# Changes to a minibinder against a WH2 domain-containing protein

The target is a WH2 domain-containing protein from Butyricicoccus, or possibly one domain of it: MKHPNRATVLCCNLNGTKAAKIKMAAVKLGLRIHTVSPDEFTLPLGRLVGLPAYADAEPLEGELFTQEMLIFHNFTEPQLDAFLAEIRRAGGVRLKAVVTPTNASWCISALYHELEAEHAAIQQQRQAHDENK

The starting binder is: MKAKVKVNFPKDMLESLREGPGEVRLKSKKGEIRKMKLYLETIDGVEHVAIEYEGEVYREPFNSENVIVAILVAVNQAVDDYDLDVEEIEILKQ

This is the structural model for those sequences.
């Protein structure tokens, strides 16, 4: 009965009215929704979205985090565009990523740290540029 | 899923569900009626909506969210797993 190829959104640390708006939008768009509990932060993305190669993958090491994060799997381009518009309308979520062959073996905590590191690098690049002016 | 949602509770839905189970009825375009049991469950101090269908249980936390949204998220999972055709969803006390 389970359809591992369905478009799926993983929701980390969403609460309140924002979470309700985003989850309702996902329901209306026919997206599969998984609300990630903190004890799943050490599980590989591939296991969480149901990839057969990761069905028995063991937990990795990872730390808890509290920042909002959304992870998209198997979206068509129109589905993602529509859902991103709904996320913006609900107030926005800063950290967003898609599942890829590269990151499917990462746990959610590792993905979170990679996204924060990428954001920090962009800010440093902007600060260096502004200082040269 | 694109469906019309009706809520038929005589009073506050959350209070009613704390007193006993409810039901979700799914109506297809061809008139098929499917029933799911609806109840509340607390897991590790967090309240969840639970939807039971065909021996499977679908749970969604609703710590500070609208309980109706949590019900629809859980129902959506069952609808997806069983490829159900749904035109209308009714949430009611049983």
């Amino acid at each position: 009965m389970k359809h591992p190829n369905r478009a799926t959104v993983l929701c980390c640390n969403l609460n309140g009215t924002k979470a309700a708006k985003i989850k309702m939008a996902a329901v209306k768009l026919g997206l599969r929704i998984h609300t990630v509990s903190p004890d799943e932060f050490t599980l590989p993305l591939g296991r969480l979205v149901g990839l057969p190669a990761y069905a028995d993958a063991e937990p990795l090491e990872g730390e808890l985090f509290t920042q909002e994060m959304l992870i998209f799997h198997n979206f068509t381009e129109p589905q993602l565009d529509a859902f991103l518009a709904e996320i913006r309308r609900a107030g926005g979520v800063r950290l967003k990523a898609v599942v890829t062959p590269t990151n499917a073996s990462w746990c959610i905590s590792a993905l979170y740290h990679e996204l924060e590191a990428e954001h920090a690098a962009i800010q440093q690049q902007r600060q260096a540029h502004d200082e040269n002016k | 899923m694109k469906a019309k949602v009706k809520v038929n509770f005589p009073k506050d839905m959350l209070e009613s569900l704390r007193e006993g189970p409810g039901e979700v009825r799914l109506k297809s375009k061809k008139g098929e009626i499917r029933k799911m049991k609806l109840y509340l469950e607390t897991i590790d101090g967090v309240e969840h909506v639970a939807i039971e269908y065909e021996g499977e249980v679908y749970r969604e936390p609703f710590n500070s969210e609208n309980v109706i949204v949590a019900i629809l998220v859980a129902v959506n999972q069952a609808v997806d797993d069983y490829d159900l055709d749904v035109e209308e969803i009714e949430i009611l006390k049983q």

All structures and binding outcomes here come from computation, and none has been measured.

1. What happens if the binder takes E to H at position 60, L to R at position 72 and D to Q at position 83? The mutant is predicted to be strongly deleterious, so the starting design remains the incumbent. Originally, E60 bonds with the target's K23 and T35, L72 rests against its M24, and D83 engages its H3 and R6. The mutant cannot be placed reliably, and no single change can be blamed.

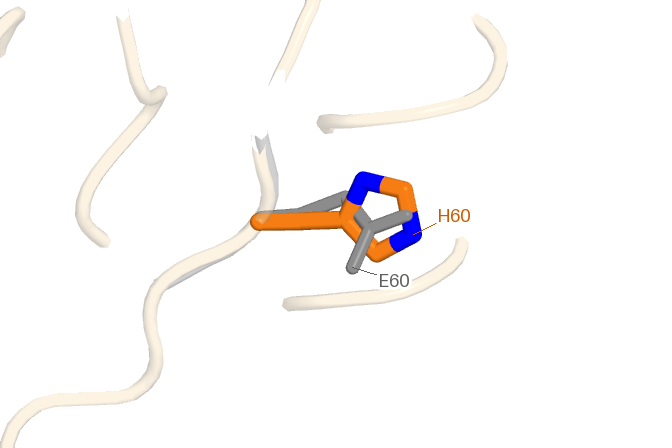
E to H at position 60, with the old binder overlaid on the new pose, the old side chain gray and the new orange; target residues, otherwise blue, are too distant to appear. Dashes in these pictures mark polar contacts in a single prediction; a bond that most other predictions lack is treated as absent in the text.

2. How does D to V at position 80, in the second helix, fare? It is predicted to stabilize the complex greatly and becomes the incumbent. Aspartate forms salt bridges with the target's R6 and R32, whereas valine lies against both and makes a backbone hydrogen bond with R6. The binder's E56, V69 and Q77 also gain contacts. Arginine has a hydrocarbon stem, which may explain why a small nonpolar neighbor suits it.

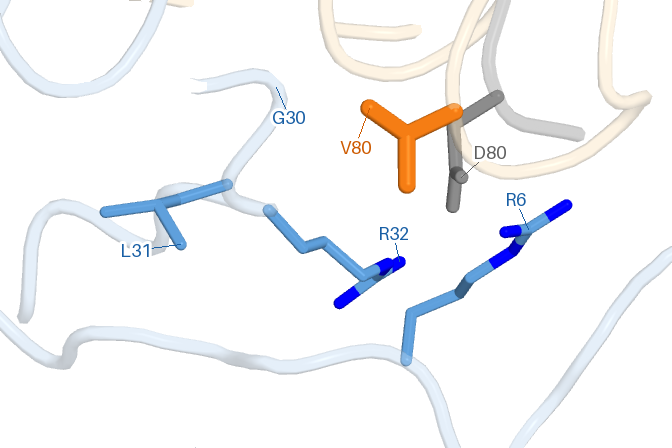
D to V at position 80, with the target's R6, G30, L31 and R32.

3. What about V to Y at position 73, in the same helix? This mutant is expected to be a much weaker binder and is dropped. Valine fits against the target's K23 and I33, while tyrosine yields no dependable model of the complex. The ring is probably too large for the space.

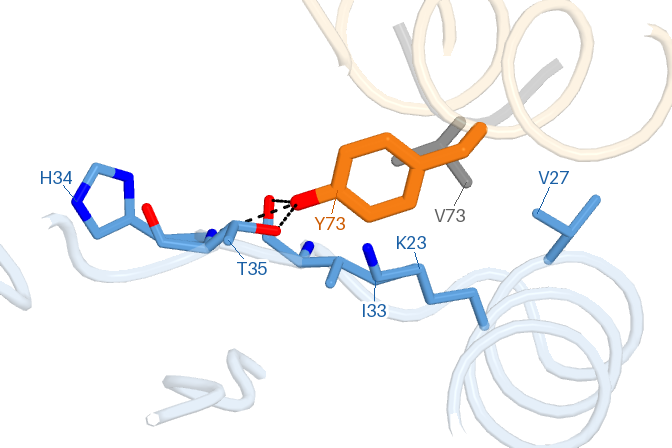
V to Y at position 73, with the target's K23, V27, I33 and T35.

4. What follows from Q to N at position 77, one helical turn along? The change is predicted to be highly beneficial and is kept. Both amides touch the target's R32 and hydrogen-bond to its I33 backbone, though asparagine gives up packing against I33. Nearby contacts shift in both directions. The shorter side chain may hold the bond with less flexibility to lose, but the contacts alone do not explain so large a gain.

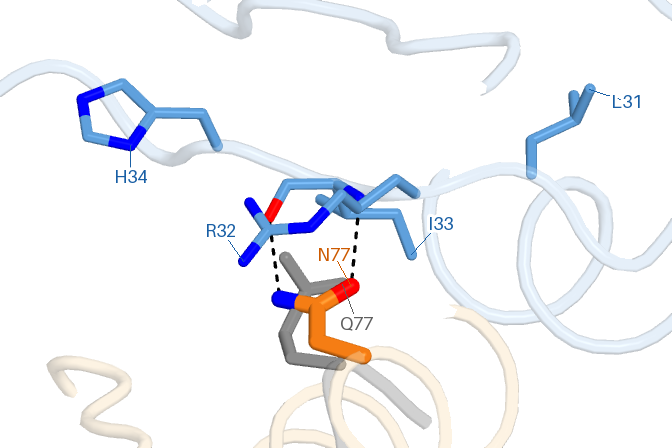
Q to N at position 77, with the target's L31, R32, I33 and H34.

5. And N to F at position 77? It is predicted to destabilize the complex severely, so asparagine stays. No trustworthy bound arrangement emerges. Phenylalanine's side chain cannot hydrogen-bond to the target's I33 backbone, and its bulk may also crowd that strand.

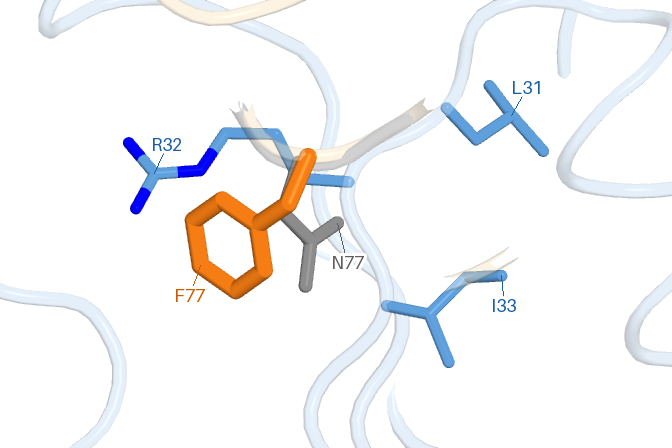
N to F at position 77, with the target's L31, R32 and I33.

6. What comes of three loop changes, M to L at position 1, D to N at position 44 and D to E at position 83? Together they are predicted to be beneficial, and all enter the incumbent. Leucine keeps methionine's contacts with the target's V27. N44 replaces a like-charge approach to the target's D39 with a hydrogen bond, and E83 forms a salt bridge with the target's R6, which D83 by now only grazes. The binder's E56 also gains contact with the target's H3. This mutant cannot apportion the credit.

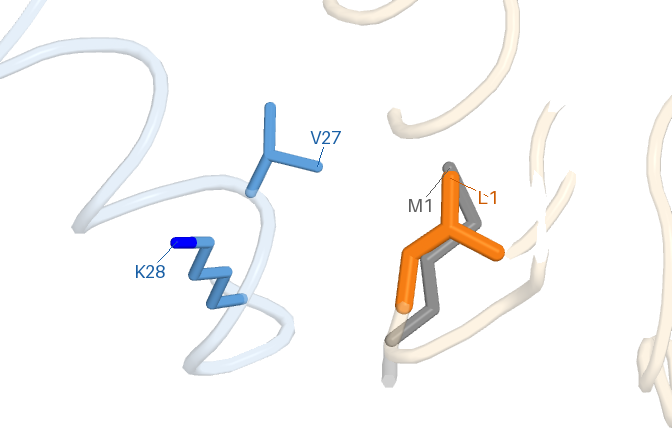
M to L at position 1, with the target's V27 and K28.

7. How does the complex respond to E to M at position 56, in the fifth strand? The change is predicted to be neutral and is not adopted. Glutamate touches the target's K2 and H3 and hydrogen-bonds to the latter, while methionine finds no lasting partner. The binder's D81 and Y82 lose contacts with H3 too, suggesting that this patch contributes little.

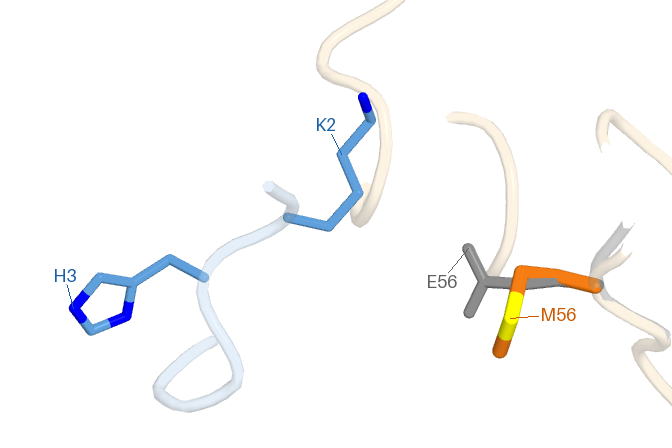
E to M at position 56, with the target's K2 and H3.

8. What if the first residue reverts, with L to M at position 1? The predicted effect is neutral, and leucine stays. Either residue leans on the target's V27 and pairs with it backbone to backbone. The gain in mutant 6 therefore probably arises from its other changes.

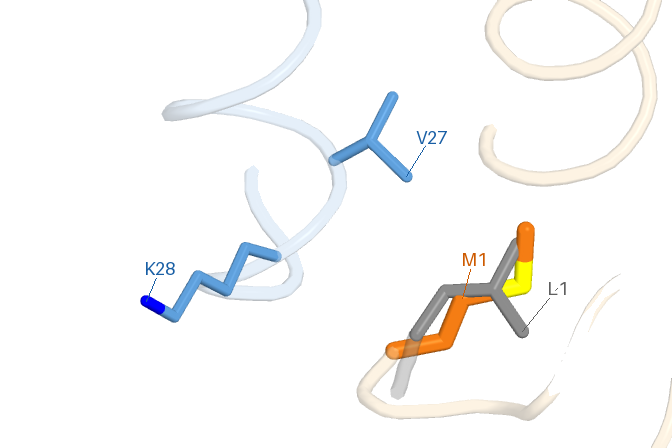
L to M at position 1, with the target's V27 and K28.

9. Where do L to F at position 1, L to G at position 72 and E to R at position 83 lead? The mutant is expected to be a weaker binder and is set aside. F1 retains the target's V27 and adds a backbone bond to its K28. However, G72 loses leucine's contact with the target's M24, and R83 puts a positive charge beside its R6 in place of a salt bridge. Lost packing, a more flexible helix and repulsion could each contribute.

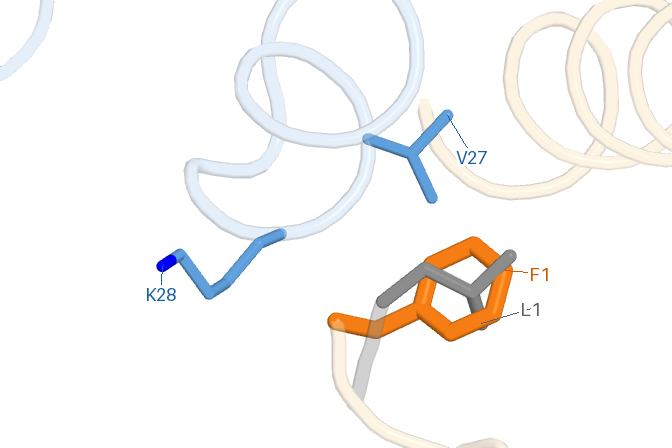
L to F at position 1, with the target's V27 and K28.

10. What should we expect from E to V at position 60, N to H at position 76 and D to P at position 81? They are predicted to be very deleterious, and the incumbent stands. In it, E60 pairs with the target's K23, N76 bonds to its L31 backbone, and D81 pairs with its R32. The mutant has no convincing placement. Removing the acids or putting proline in a helix might be responsible, as might the histidine.

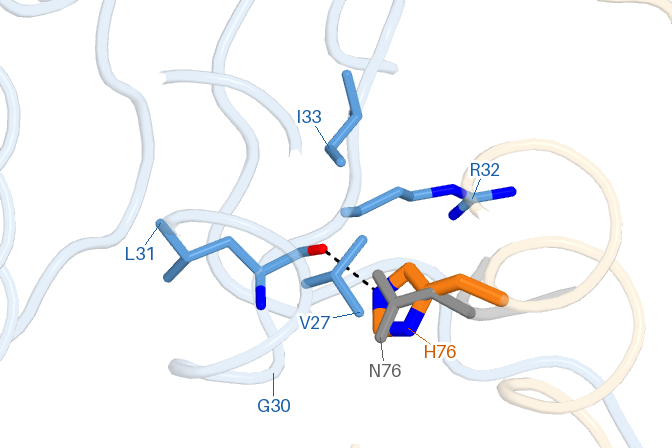
N to H at position 76, with the target's V27, G30, L31 and R32.

11. How about N to D at position 76 alone? This is predicted to destabilize the complex greatly and is discarded. Aspartate still touches the target's V27, but the hydrogen bond to its L31 backbone disappears, as do contacts made by the binder's E56. Asparagine can donate a hydrogen bond, whereas the similarly shaped aspartate cannot, so the site appears to need a donor.

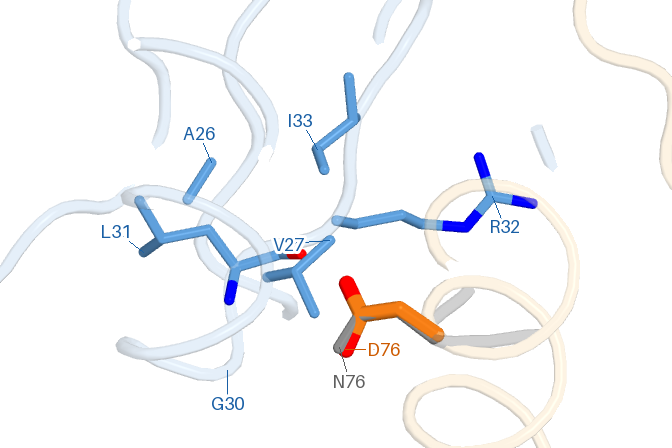
N to D at position 76, with the target's V27, G30, L31 and R32.

12. What results from L to I at position 1, E to D at position 60 and V to R at position 73? A far weaker binder is expected, and none of the changes is kept. The model cannot settle on a bound position. Aspartate may fall short of the target's K23 and T35, which E60 reaches. Arginine brings bulk and positive charge where valine meets the target's K23 and I33, consistent with the crowding suspected for tyrosine.

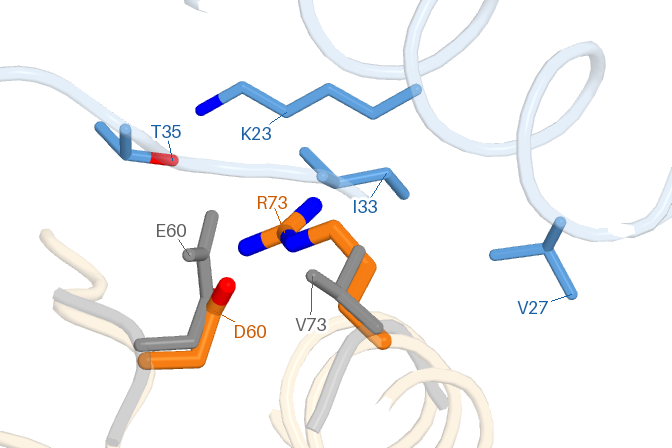
V to R at position 73 and E to D at position 60, with the target's K23, V27, I33 and T35.

13. What does E to P at position 83, just past the second helix, do? It is predicted to be neutral, leaving the incumbent in place. Proline only brushes the target's R6, giving up glutamate's salt bridge, and the binder's V80 and D81 shed some contact as well. That salt bridge seems dispensable.

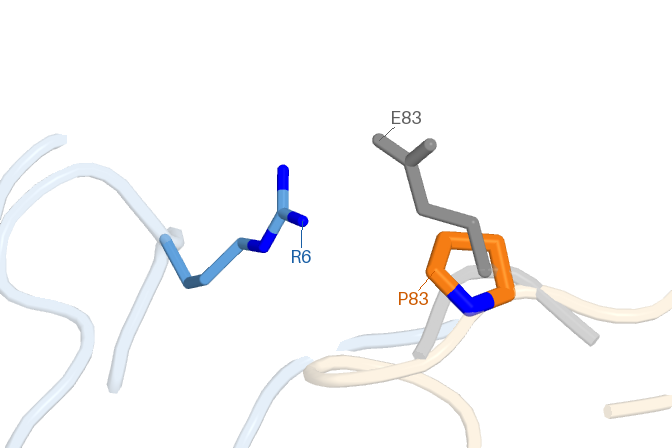
E to P at position 83, with the target's R6.

14. How do the binder's loops take K to N at position 2, N to H at position 66 and E to D at position 83? Predicted binding is essentially unchanged, so the incumbent carries on. Binder residue 2 skims the target's K28 either way, H66 sits more fully against its A20, and D83 largely lets go of its R6. These effects may be small or may cancel.

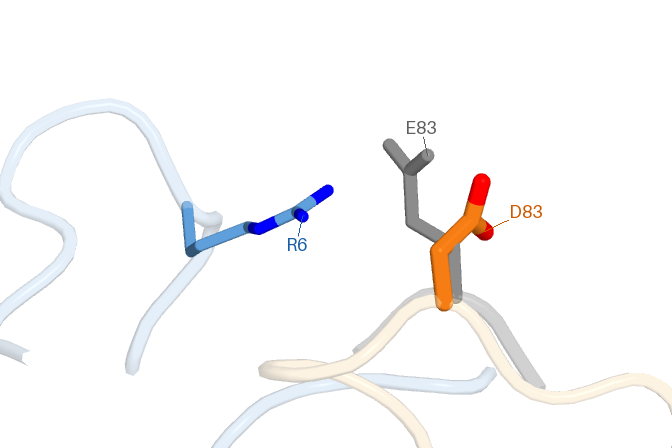
E to D at position 83, with the target's R6.

15. What is the effect of P to A at position 61, V to I at position 73 and V to E at position 80? The combination is predicted to be strongly deleterious and goes no further. A61 loses proline's contact with the target's T35. I73 keeps valine's partners, though the binder's V69 leaves the target's A20. E80 retains the backbone bond but no longer packs against the target's R6. That fits a nonpolar preference at position 80 without isolating it.

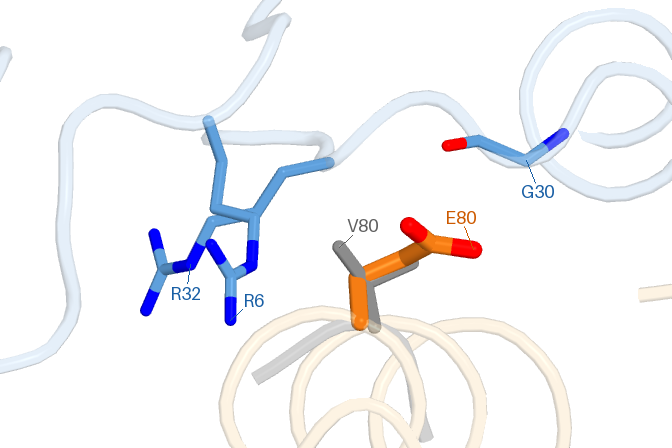
V to E at position 80, with the target's R6, G30 and R32.

16. And D to N at position 12, V to S at position 80 and E to D at position 83? These are predicted to destabilize the complex and are not retained. Residue 12 has no steady partner in either form, and D83 keeps a salt bridge with the target's R6. Serine preserves the backbone bond but trades packing against the target's R6 and G30 for its R32, while contacts with its H3 thin out. Losing valine's nonpolar surface is a plausible cause.

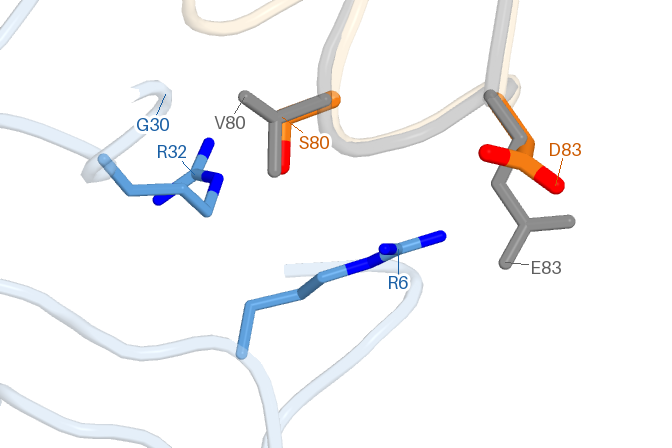
V to S at position 80 and E to D at position 83, with the target's R6, G30 and R32.

17. How does N to H at position 77 compare with the incumbent? It is expected to be a much weaker binder, so asparagine remains. Histidine keeps the bond to the target's I33 backbone and packs against its R32 and I33, as glutamine does, while the binder's E56 and D81 lose contacts near the target's N-terminus. Glutamine, phenylalanine and histidine are all larger than asparagine, suggesting that size matters even when the bond survives.

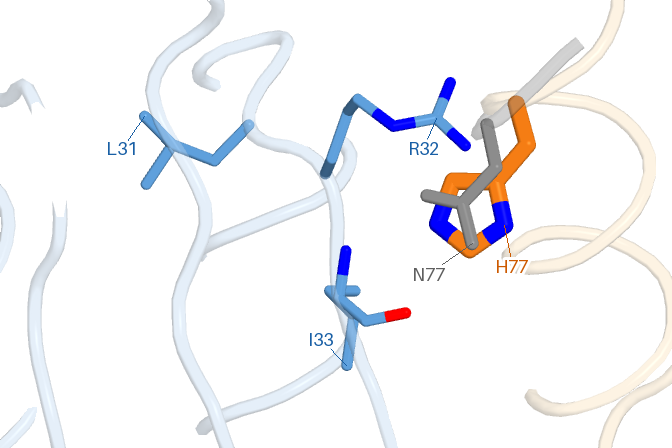
N to H at position 77, with the target's L31, R32 and I33.

18. What happens with E to Q at position 19, Y to F at position 39 and E to D at position 83? The mutant is predicted to be neutral and does not replace the incumbent. Binder positions 19 and 39, in the first helix and third strand, make no persistent target contact before or after. D83 loses the salt bridge to the target's R6, and some contacts with its H3 lapse, apparently at little cost.

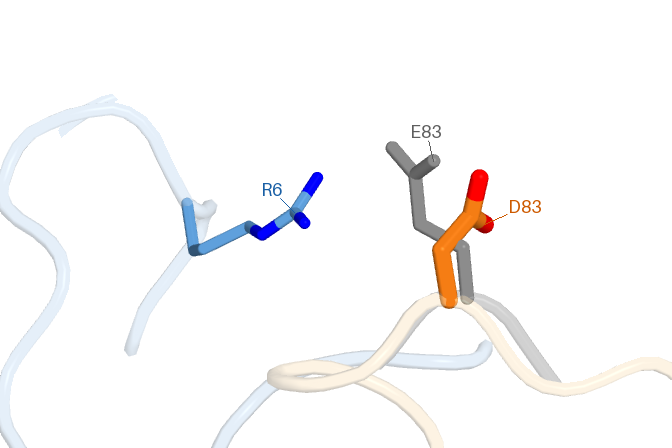
E to D at position 83, with the target's R6.

The best design overall is mutant 6, which has a confidently modelled interface and is expected to be a much stronger binder than the start. It carries M to L at position 1, D to N at position 44, Q to N at position 77, D to V at position 80 and D to E at position 83.

Its sequence is: LKAKVKVNFPKDMLESLREGPGEVRLKSKKGEIRKMKLYLETINGVEHVAIEYEGEVYREPFNSENVIVAILVAVNNAVVDYELDVEEIEILKQ

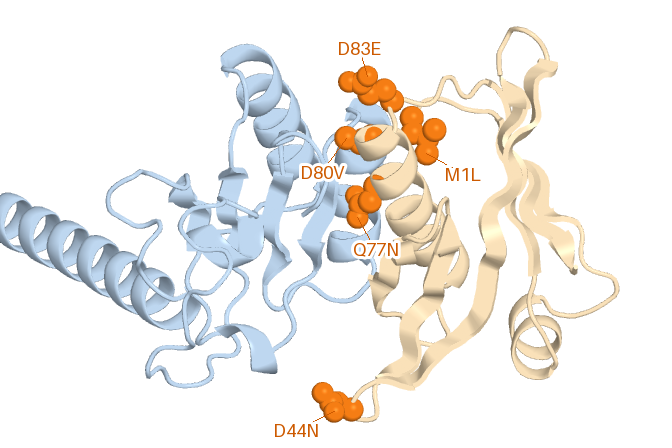
The final complex, with the target pale blue, the binder pale orange and side chains that differ from the start as orange spheres.

What, then, does this target want? The predictions favor compact side chains along the binder's second helix: valine at 73 against the target's K23 and I33, asparagines at 76 and 77 bonding to its L31 and I33 backbone, and nonpolar valine at 80 beside its R6. They disfavor bulk at 73 or 77 and acidic residues at 76 or 80, despite the nearby arginines.

The binder's E60, P61, L72 and D81 seem worth keeping, and an uncharged N44 seems preferable opposite the target's D39, although all of these are tested only in combination. Binder positions 1, 56 and 83 appear more tolerant, but a positive charge at 83, facing the target's R6, may be best avoided.